The target is the chemotaxis protein CheW from a Chloroflexota bacterium.

Target sequence: MEQQLVIFELAEETYGIDIAHVESIIKVPRITPMPQSEEYVEGVINLRGEVVPVIDLRMRMDMPKVERTLDSRIVVVVLEEKRVGMIVDAVTEVITITQEDVQEMAALGGSAHAGMLTGIAKIEERLIICLDPAKILQADLQAAASMLEV

Starting minibinder sequence: SAQAEIARMRAYPDRALAESTAEFNALQRLEEERGRGDPEVNRLLYDFLVRFYQEYFVPFGEFLAAVAAQ

A model of the two together, with the target as the first chain:
Amino acid sequence: MEQQLVIFELAEETYGIDIAHVESIIKVPRITPMPQSEEYVEGVINLRGEVVPVIDLRMRMDMPKVERTLDSRIVVVVLEEKRVGMIVDAVTEVITITQEDVQEMAALGGSAHAGMLTGIAKIEERLIICLDPAKILQADLQAAASMLEV
Amino acid sequence: SAQAEIARMRAYPDRALAESTAEFNALQRLEEERGRGDPEVNRLLYDFLVRFYQEYFVPFGEFLAAVAAQ
Repeated sequence: MEQQLVIFELAEETYGIDIAHVESIIKVPRITPMPQSEEYVEGVINLRGEVVPVIDLRMRMDMPKVERTLDSRIVVVVLEEKRVGMIVDAVTEVITITQEDVQEMAALGGSAHAGMLTGIAKIEERLIICLDPAKILQADLQAAASMLEV
Repeated sequence: SAQAEIARMRAYPDRALAESTAEFNALQRLEEERGRGDPEVNRLLYDFLVRFYQEYFVPFGEFLAAVAAQ
């Protein structure tokens, strides 16, 4: 089975997200900050007449925040029919991989953010860290269980 | 009942998002009319954004976690 990934950079590392989740990639517009939010939550944008929350993916991954550049992009993903923007350092390409290219995270051991990864793709000598946007955005399981019981 | 809860969570965010979008757009237009830095507009935006984070963004993250646990 073949899969297409949108490839982006964070702190000189290469990441990928399944293109099926990606609606668009835009230059970073004016973001209106959301007060009293987690540090990785940048705020909201007006995207074609709809309010869309935006997160800083570096901050979500516990990386140092840097000033945006002209290469910075927002990757707009759609999850359960809702848009969320994710700021990344750059978007470089779309590539095709097969399941044989992907090694599961359990085989590599975990990092603090192993729960957000689907795996690592090795293409020739390139390593691409594959992310699941739903896991990037989800709350912990205890909070989710409480919400379902309400 | 999980299907009923998922349907409820989906229907509520859709309506809440439409209402929030209209409110945000109206506040942005008011900001354009009065100029950036207007104290009343800043207060209204602050109140809206606190509500949007707490009532939309946070529950959406909880919903995604609940779906993944299925």

All structures and changes in binding described here come from computation, not from experiment.

## Variant 1

Problem: What does Phe24Ala do in the binder's first helix?

Solution: The predicted effect is strongly negative. Phe24 rests against the target's Thr32, Val44, Asn46 and Val51, and with alanine the binder cannot be placed reliably. A methyl group probably leaves too much of this largely nonpolar patch uncovered. The starting sequence remains the working design.

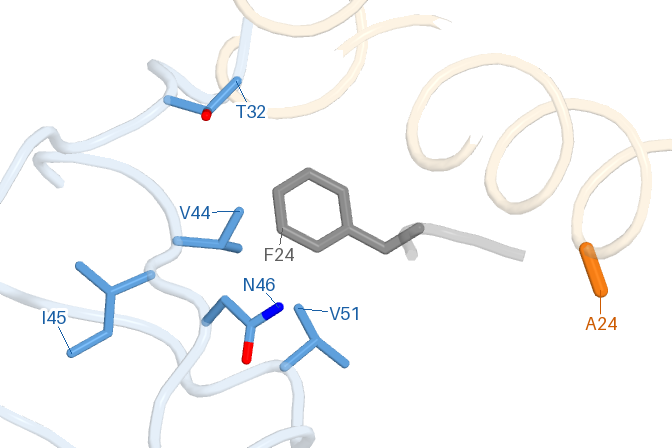
Phe24Ala, overlaid on the earlier pose, with the old side chain gray, the new one orange, and target residues including Thr32, Val44 and Val51 blue. Here and below, any dashes link polar atoms that lie close in one sampled model; a bond that most other predictions lack is treated as absent in the text.

## Variant 2

Problem: Can methionine stand in for a ring in the second helix, as in Phe52Met?

Solution: The predicted effect is negative and large. Phe52 covers the target's Met34, Val44, Val51 and Pro53, whereas the variant has no dependable bound position. Methionine is also hydrophobic, so the site may need a broad, rigid ring. Phe52 stays.

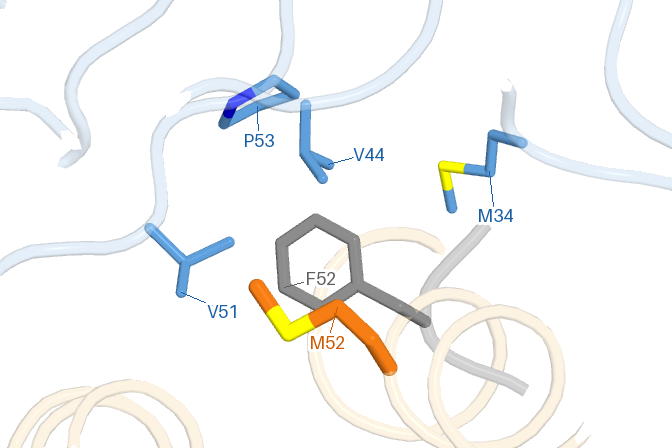
Phe52Met beside the target's Met34, Val44, Val51 and Pro53.

## Variant 3

Problem: How does Tyr56Phe + Phe60Val fare in the second helix?

Solution: The pair has a strongly negative predicted effect and is dropped. Tyr56 lies against the target's Pro53 and Lys82, and Phe60 against its Leu79, Lys82 and Val84. The variant's placement is uncertain. Losing a hydroxyl, losing a ring or adding helix-unfriendly valine could each contribute, but their shares cannot be separated.

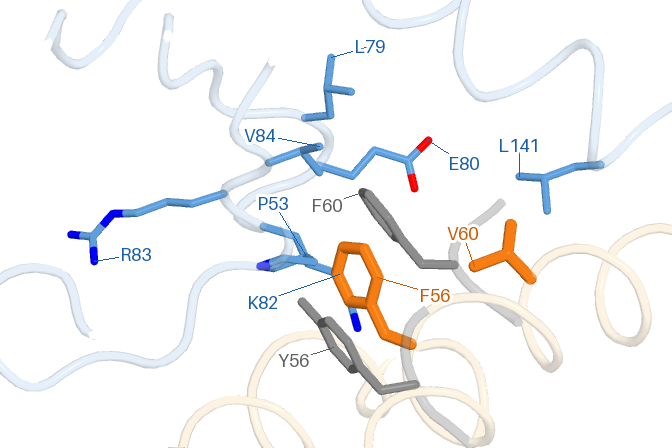
Tyr56Phe + Phe60Val near the target's Pro53, Leu79, Lys82 and Val84.

## Variant 4

Problem: What follows from Glu62Pro, farther along the second helix?

Solution: A large negative effect is predicted. Glu62 touches the target's Ala139, and with proline no reliable complex emerges. Proline lacks the amide hydrogen a helix needs, so it may distort the stretch where the binder's Gly61 makes a backbone hydrogen bond with Ala139. Glu62 is retained.

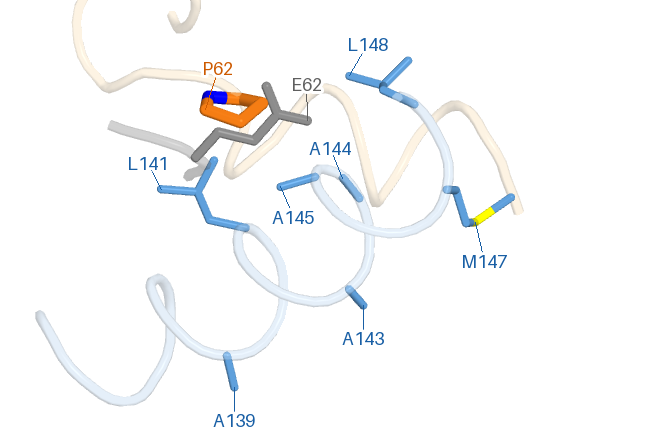
Glu62Pro with the target's Ala139, Leu141 and nearby residues.

## Variant 5

Problem: What happens with Arg10Asn in the first helix?

Solution: The predicted effect is sharply negative. Arg10 forms a salt bridge with the target's Glu80, while Asn10 instead hydrogen-bonds to the target's Lys82. A short, neutral amide apparently cannot make up for the lost charge pairing, and the working design keeps arginine.

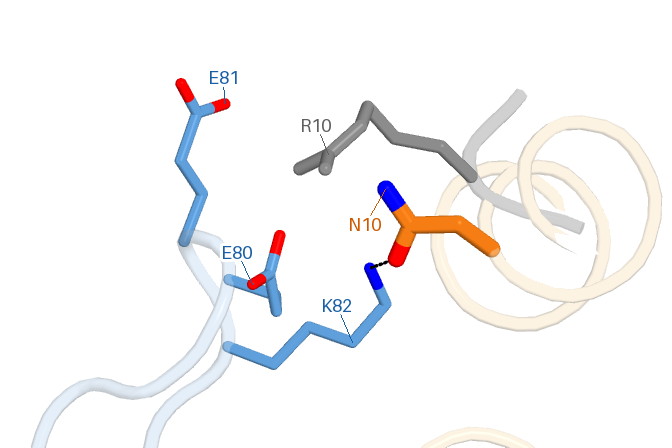
Arg10Asn near the target's Glu80, Glu81 and Lys82.

## Variant 6

Problem: How does the first helix take Arg8Tyr?

Solution: The predicted effect is neutral. Neither side chain consistently reaches the target, which probably explains why trading a charge for a ring matters so little here. The mutation is not kept.

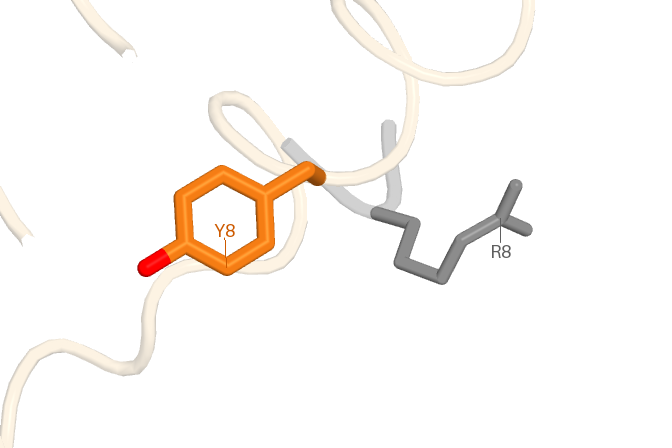
Arg8Tyr, with the old binder overlaid on the new pose and no target residue near enough to draw.

## Variant 7

Problem: What comes of removing a methyl group from the first helix with Thr21Ser?

Solution: The predicted effect is positive, and this variant becomes the working design. Both residues touch the target's Glu50 and hydrogen-bond to the backbone of its Val51, so the contacts do not explain the gain. Serine may sit more comfortably in the helix because it lacks threonine's branch next to the backbone.

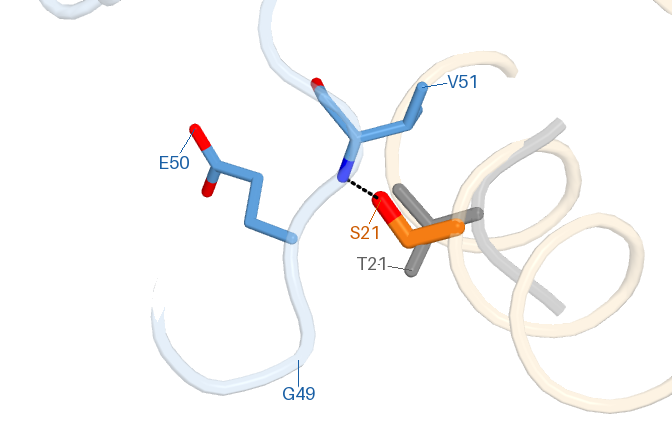
Thr21Ser beside the target's Gly49, Glu50 and Val51.

## Variant 8

Problem: What does exchanging rings with Tyr53His do in the second helix?

Solution: Predicted binding is essentially unchanged. Tyr53 contacts the target's Met34, Gln36, Ser37 and Val41 and hydrogen-bonds to the backbone of its Glu38. The smaller histidine keeps Met34 and Ser37 and also bonds to Glu38, which seems to be enough. Tyr53 stays.

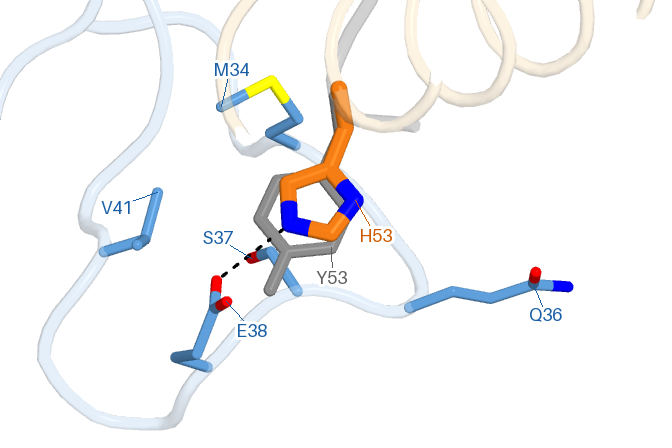
Tyr53His among the target's Met34, Gln36, Ser37, Glu38 and Val41.

## Variant 9

Problem: What is the result of deleting a side chain from the second helix with Leu49Gly?

Solution: A positive effect is predicted, and Gly49 joins the working design. Leucine presses against the target's Thr32, Met34, Pro35 and Val44, while glycine only grazes its Pro33, Met34 and Pro35. Other contacts appear: binder Phe24 with target Ile45, binder Leu45 with target Thr32, and binder Phe48 with target Val51. Removing bulk may let the helices settle closer, outweighing glycine's usual cost to helix stability.

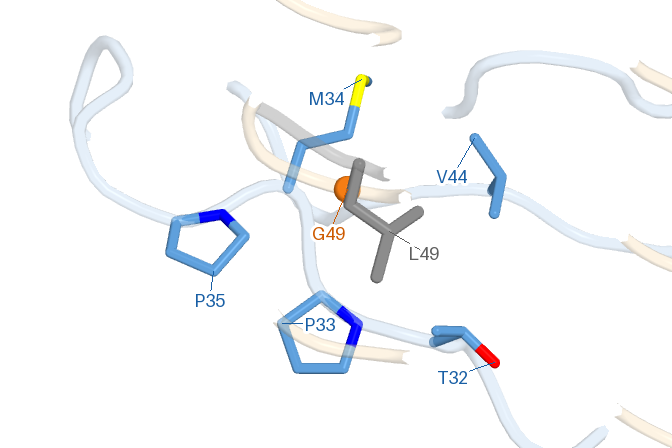
Leu49Gly facing the target's Thr32, Pro33, Met34, Pro35 and Val44.

## Variant 10

Problem: How does Ser21Asn compare with the working design?

Solution: The predicted effect is negligible, so Ser21 remains. Asparagine preserves the contact with the target's Glu50 and the hydrogen bond to its Val51 backbone, while contacts elsewhere come and go. Since the larger asparagine matches serine, threonine's drawback is more likely its branching than its size.

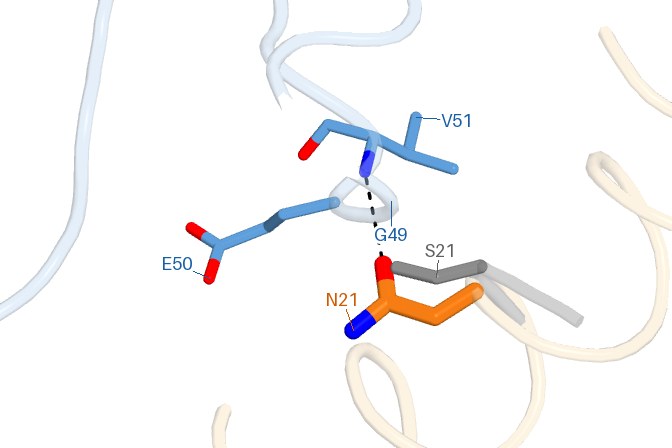
Ser21Asn beside the target's Gly49, Glu50 and Val51.

## Variant 11

Problem: What does Pro13Leu + Gly61Thr do, with a mutation in each helix?

Solution: Together they have a positive predicted effect, and both enter the working design. Pro13 makes no lasting target contact, but Leu13 lies against the target's Lys82. Thr61 keeps glycine's backbone hydrogen bond to the target's Ala139 and adds packing against Leu137, Gln138 and Ala139.

Among other shifts, the binder's Asp14 regains a salt bridge to Lys82, while its Phe60 loses touch with the target's Leu79. Added surface contact and steadier helices are both plausible causes, and neither mutation can be credited alone.

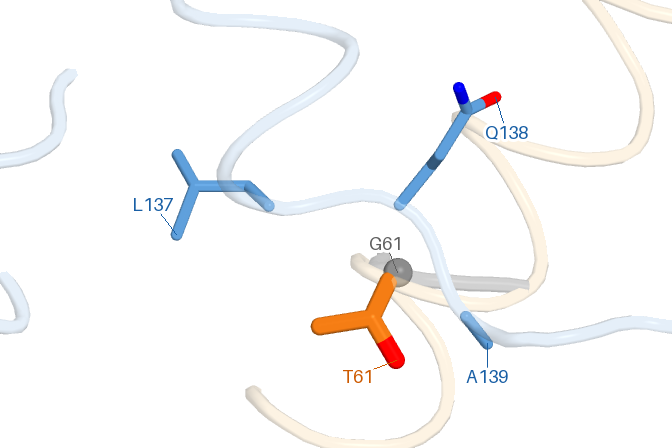
Gly61Thr beside the target's Leu137, Gln138 and Ala139.

## Variant 12

Problem: What does adding a negative charge with Asn42Asp do in the second helix?

Solution: The predicted effect is neutral. Neither residue has a persistent partner on the target, so the charge probably faces solvent. The working design is unchanged.

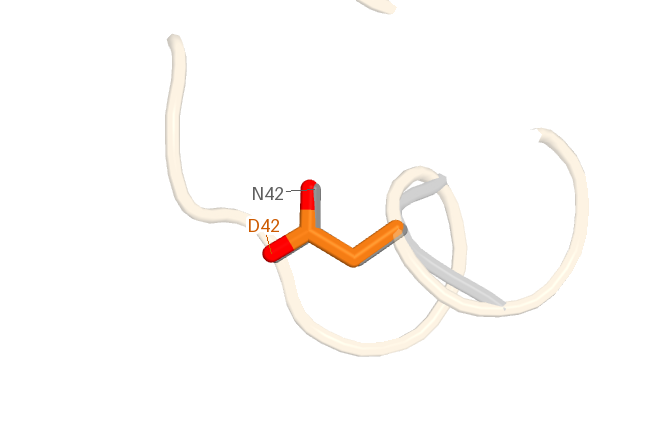
Asn42Asp, with no target residue close enough to show.

## Variant 13

Problem: How does Asp14Trp + Thr61Ser fare?

Solution: No appreciable effect is predicted, and neither mutation is kept. Asp14's salt bridge with the target's Lys82 gives way to tryptophan resting against Glu81 and Lys82. Ser61 only brushes the target's Leu137, Gln138 and Ala139, and the binder's Ala65 loses contact with target Leu141. A gain at one site could mask a loss at the other.

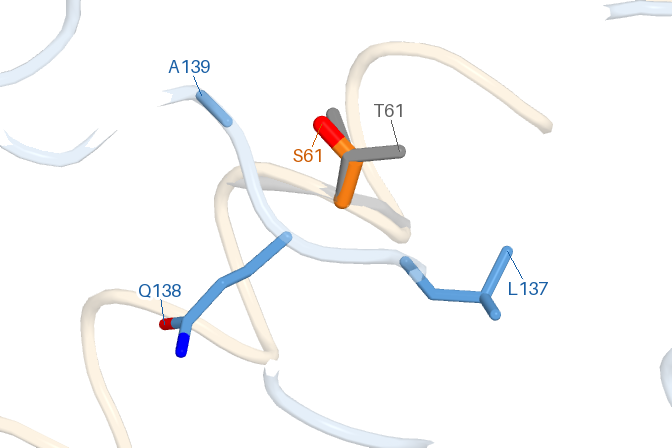
Thr61Ser beside the target's Leu137, Gln138 and Ala139.

## Variant 14

Problem: What does an added hydroxyl do in Phe24Tyr?

Solution: The predicted effect is about nil. Tyrosine keeps the ring's contacts with the target's Thr32, Val44, Asn46 and Val51 and adds a hydrogen bond to Thr32. That bond may only repay the cost of taking the hydroxyl out of water. Set beside the alanine result, this suggests the ring is what counts. Phe24 stays.

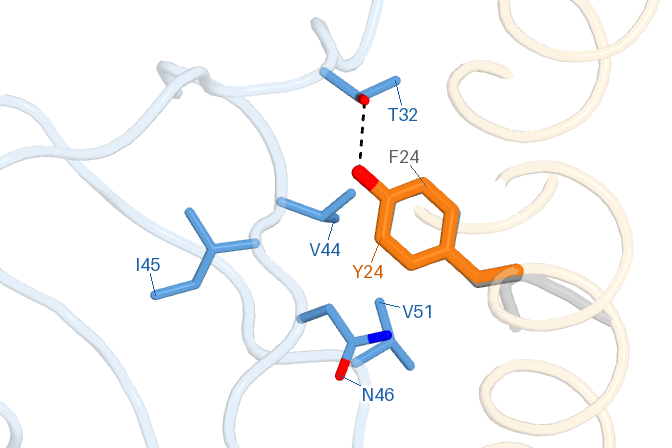
Phe24Tyr against the target's Thr32, Val44, Ile45, Asn46 and Val51.

## Variant 15

Problem: What follows from Leu45Phe + Phe60Leu in the second helix?

Solution: The pair is predicted to have a neutral effect and is not adopted. Binder position 45 touches the target's Thr32 either way. Leu60 keeps phenylalanine's contact with the target's Lys82 but not Val84, and the binder's Thr61 and Leu64 lose touch with target Gln138. A ring at position 60 therefore seems dispensable, at least alongside Phe45.

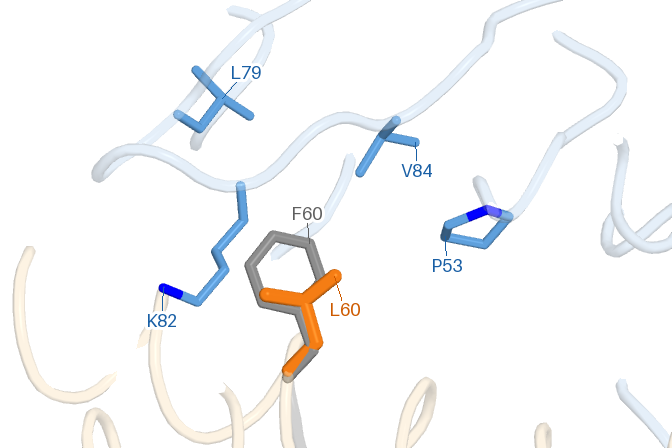
Phe60Leu near the target's Pro53, Leu79, Lys82 and Val84.

## Variant 16

Problem: What does Ala69Ile do near the binder's C-terminus?

Solution: The predicted effect is neutral, and Ala69 is retained. Alanine has no regular target contact, whereas isoleucine meets the target's Leu141, Ala144 and Ala145. The binder also picks up contacts with target Met147 and Leu148, though its Ala65 loses Leu141. This end of the target may be too mobile for extra contact to pay off.

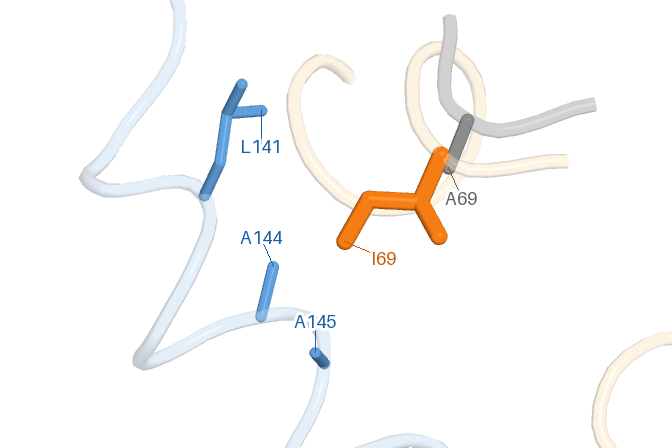
Ala69Ile beside the target's Leu141, Ala144 and Ala145.

## The resulting design

The best design overall is variant 11, carrying Pro13Leu + Thr21Ser + Leu49Gly + Gly61Thr. Its predicted binding is far better than that of the starting design, and its interface is modelled with confidence.

Final sequence: SAQAEIARMRAYLDRALAESSAEFNALQRLEEERGRGDPEVNRLLYDFGVRFYQEYFVPFTEFLAAVAAQ

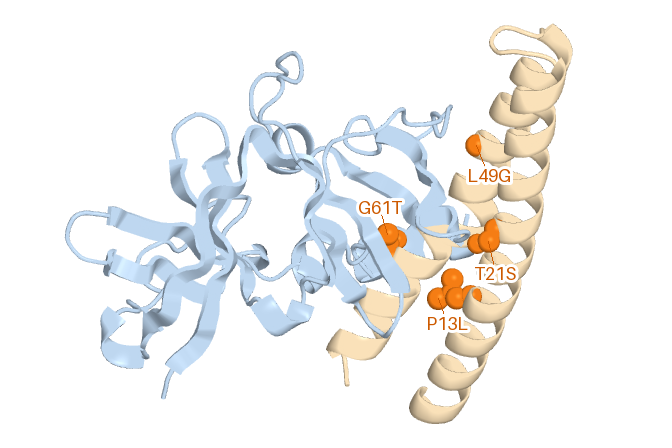
The whole final complex, with the target pale blue, the binder pale orange, and side chains that differ from the start as orange spheres.

## What this target wants

The predictions favor aromatic rings at binder positions 24 and 52, over the nonpolar patch around the target's Val44 and Val51. Phenylalanine or tyrosine serves at 24, and histidine can replace tyrosine at 53. The binder's Tyr56, Phe57, Phe60 and Leu64 extend the covered surface across the target's Pro53, Ile55, Leu79, Val84 and Leu137, although none was mutated alone.

Among polar contacts, the predictions favor arginine at binder position 10, paired with the target's Glu80, and serine or asparagine at 21, bonded to the target's Val51 backbone. They prefer glycine to leucine at binder position 49, opposite the target's Met34 and Pro35. They also favor Leu13 with Thr61, which reach the target's Lys82 and its Leu137 to Ala139 stretch.

The changes to avoid, by these predictions, are alanine at binder position 24, methionine at 52, asparagine at 10, proline at 62, and Tyr56Phe + Phe60Val together. The mutations tried at 8, 42 and 69 bring no predicted benefit, even where they add contact.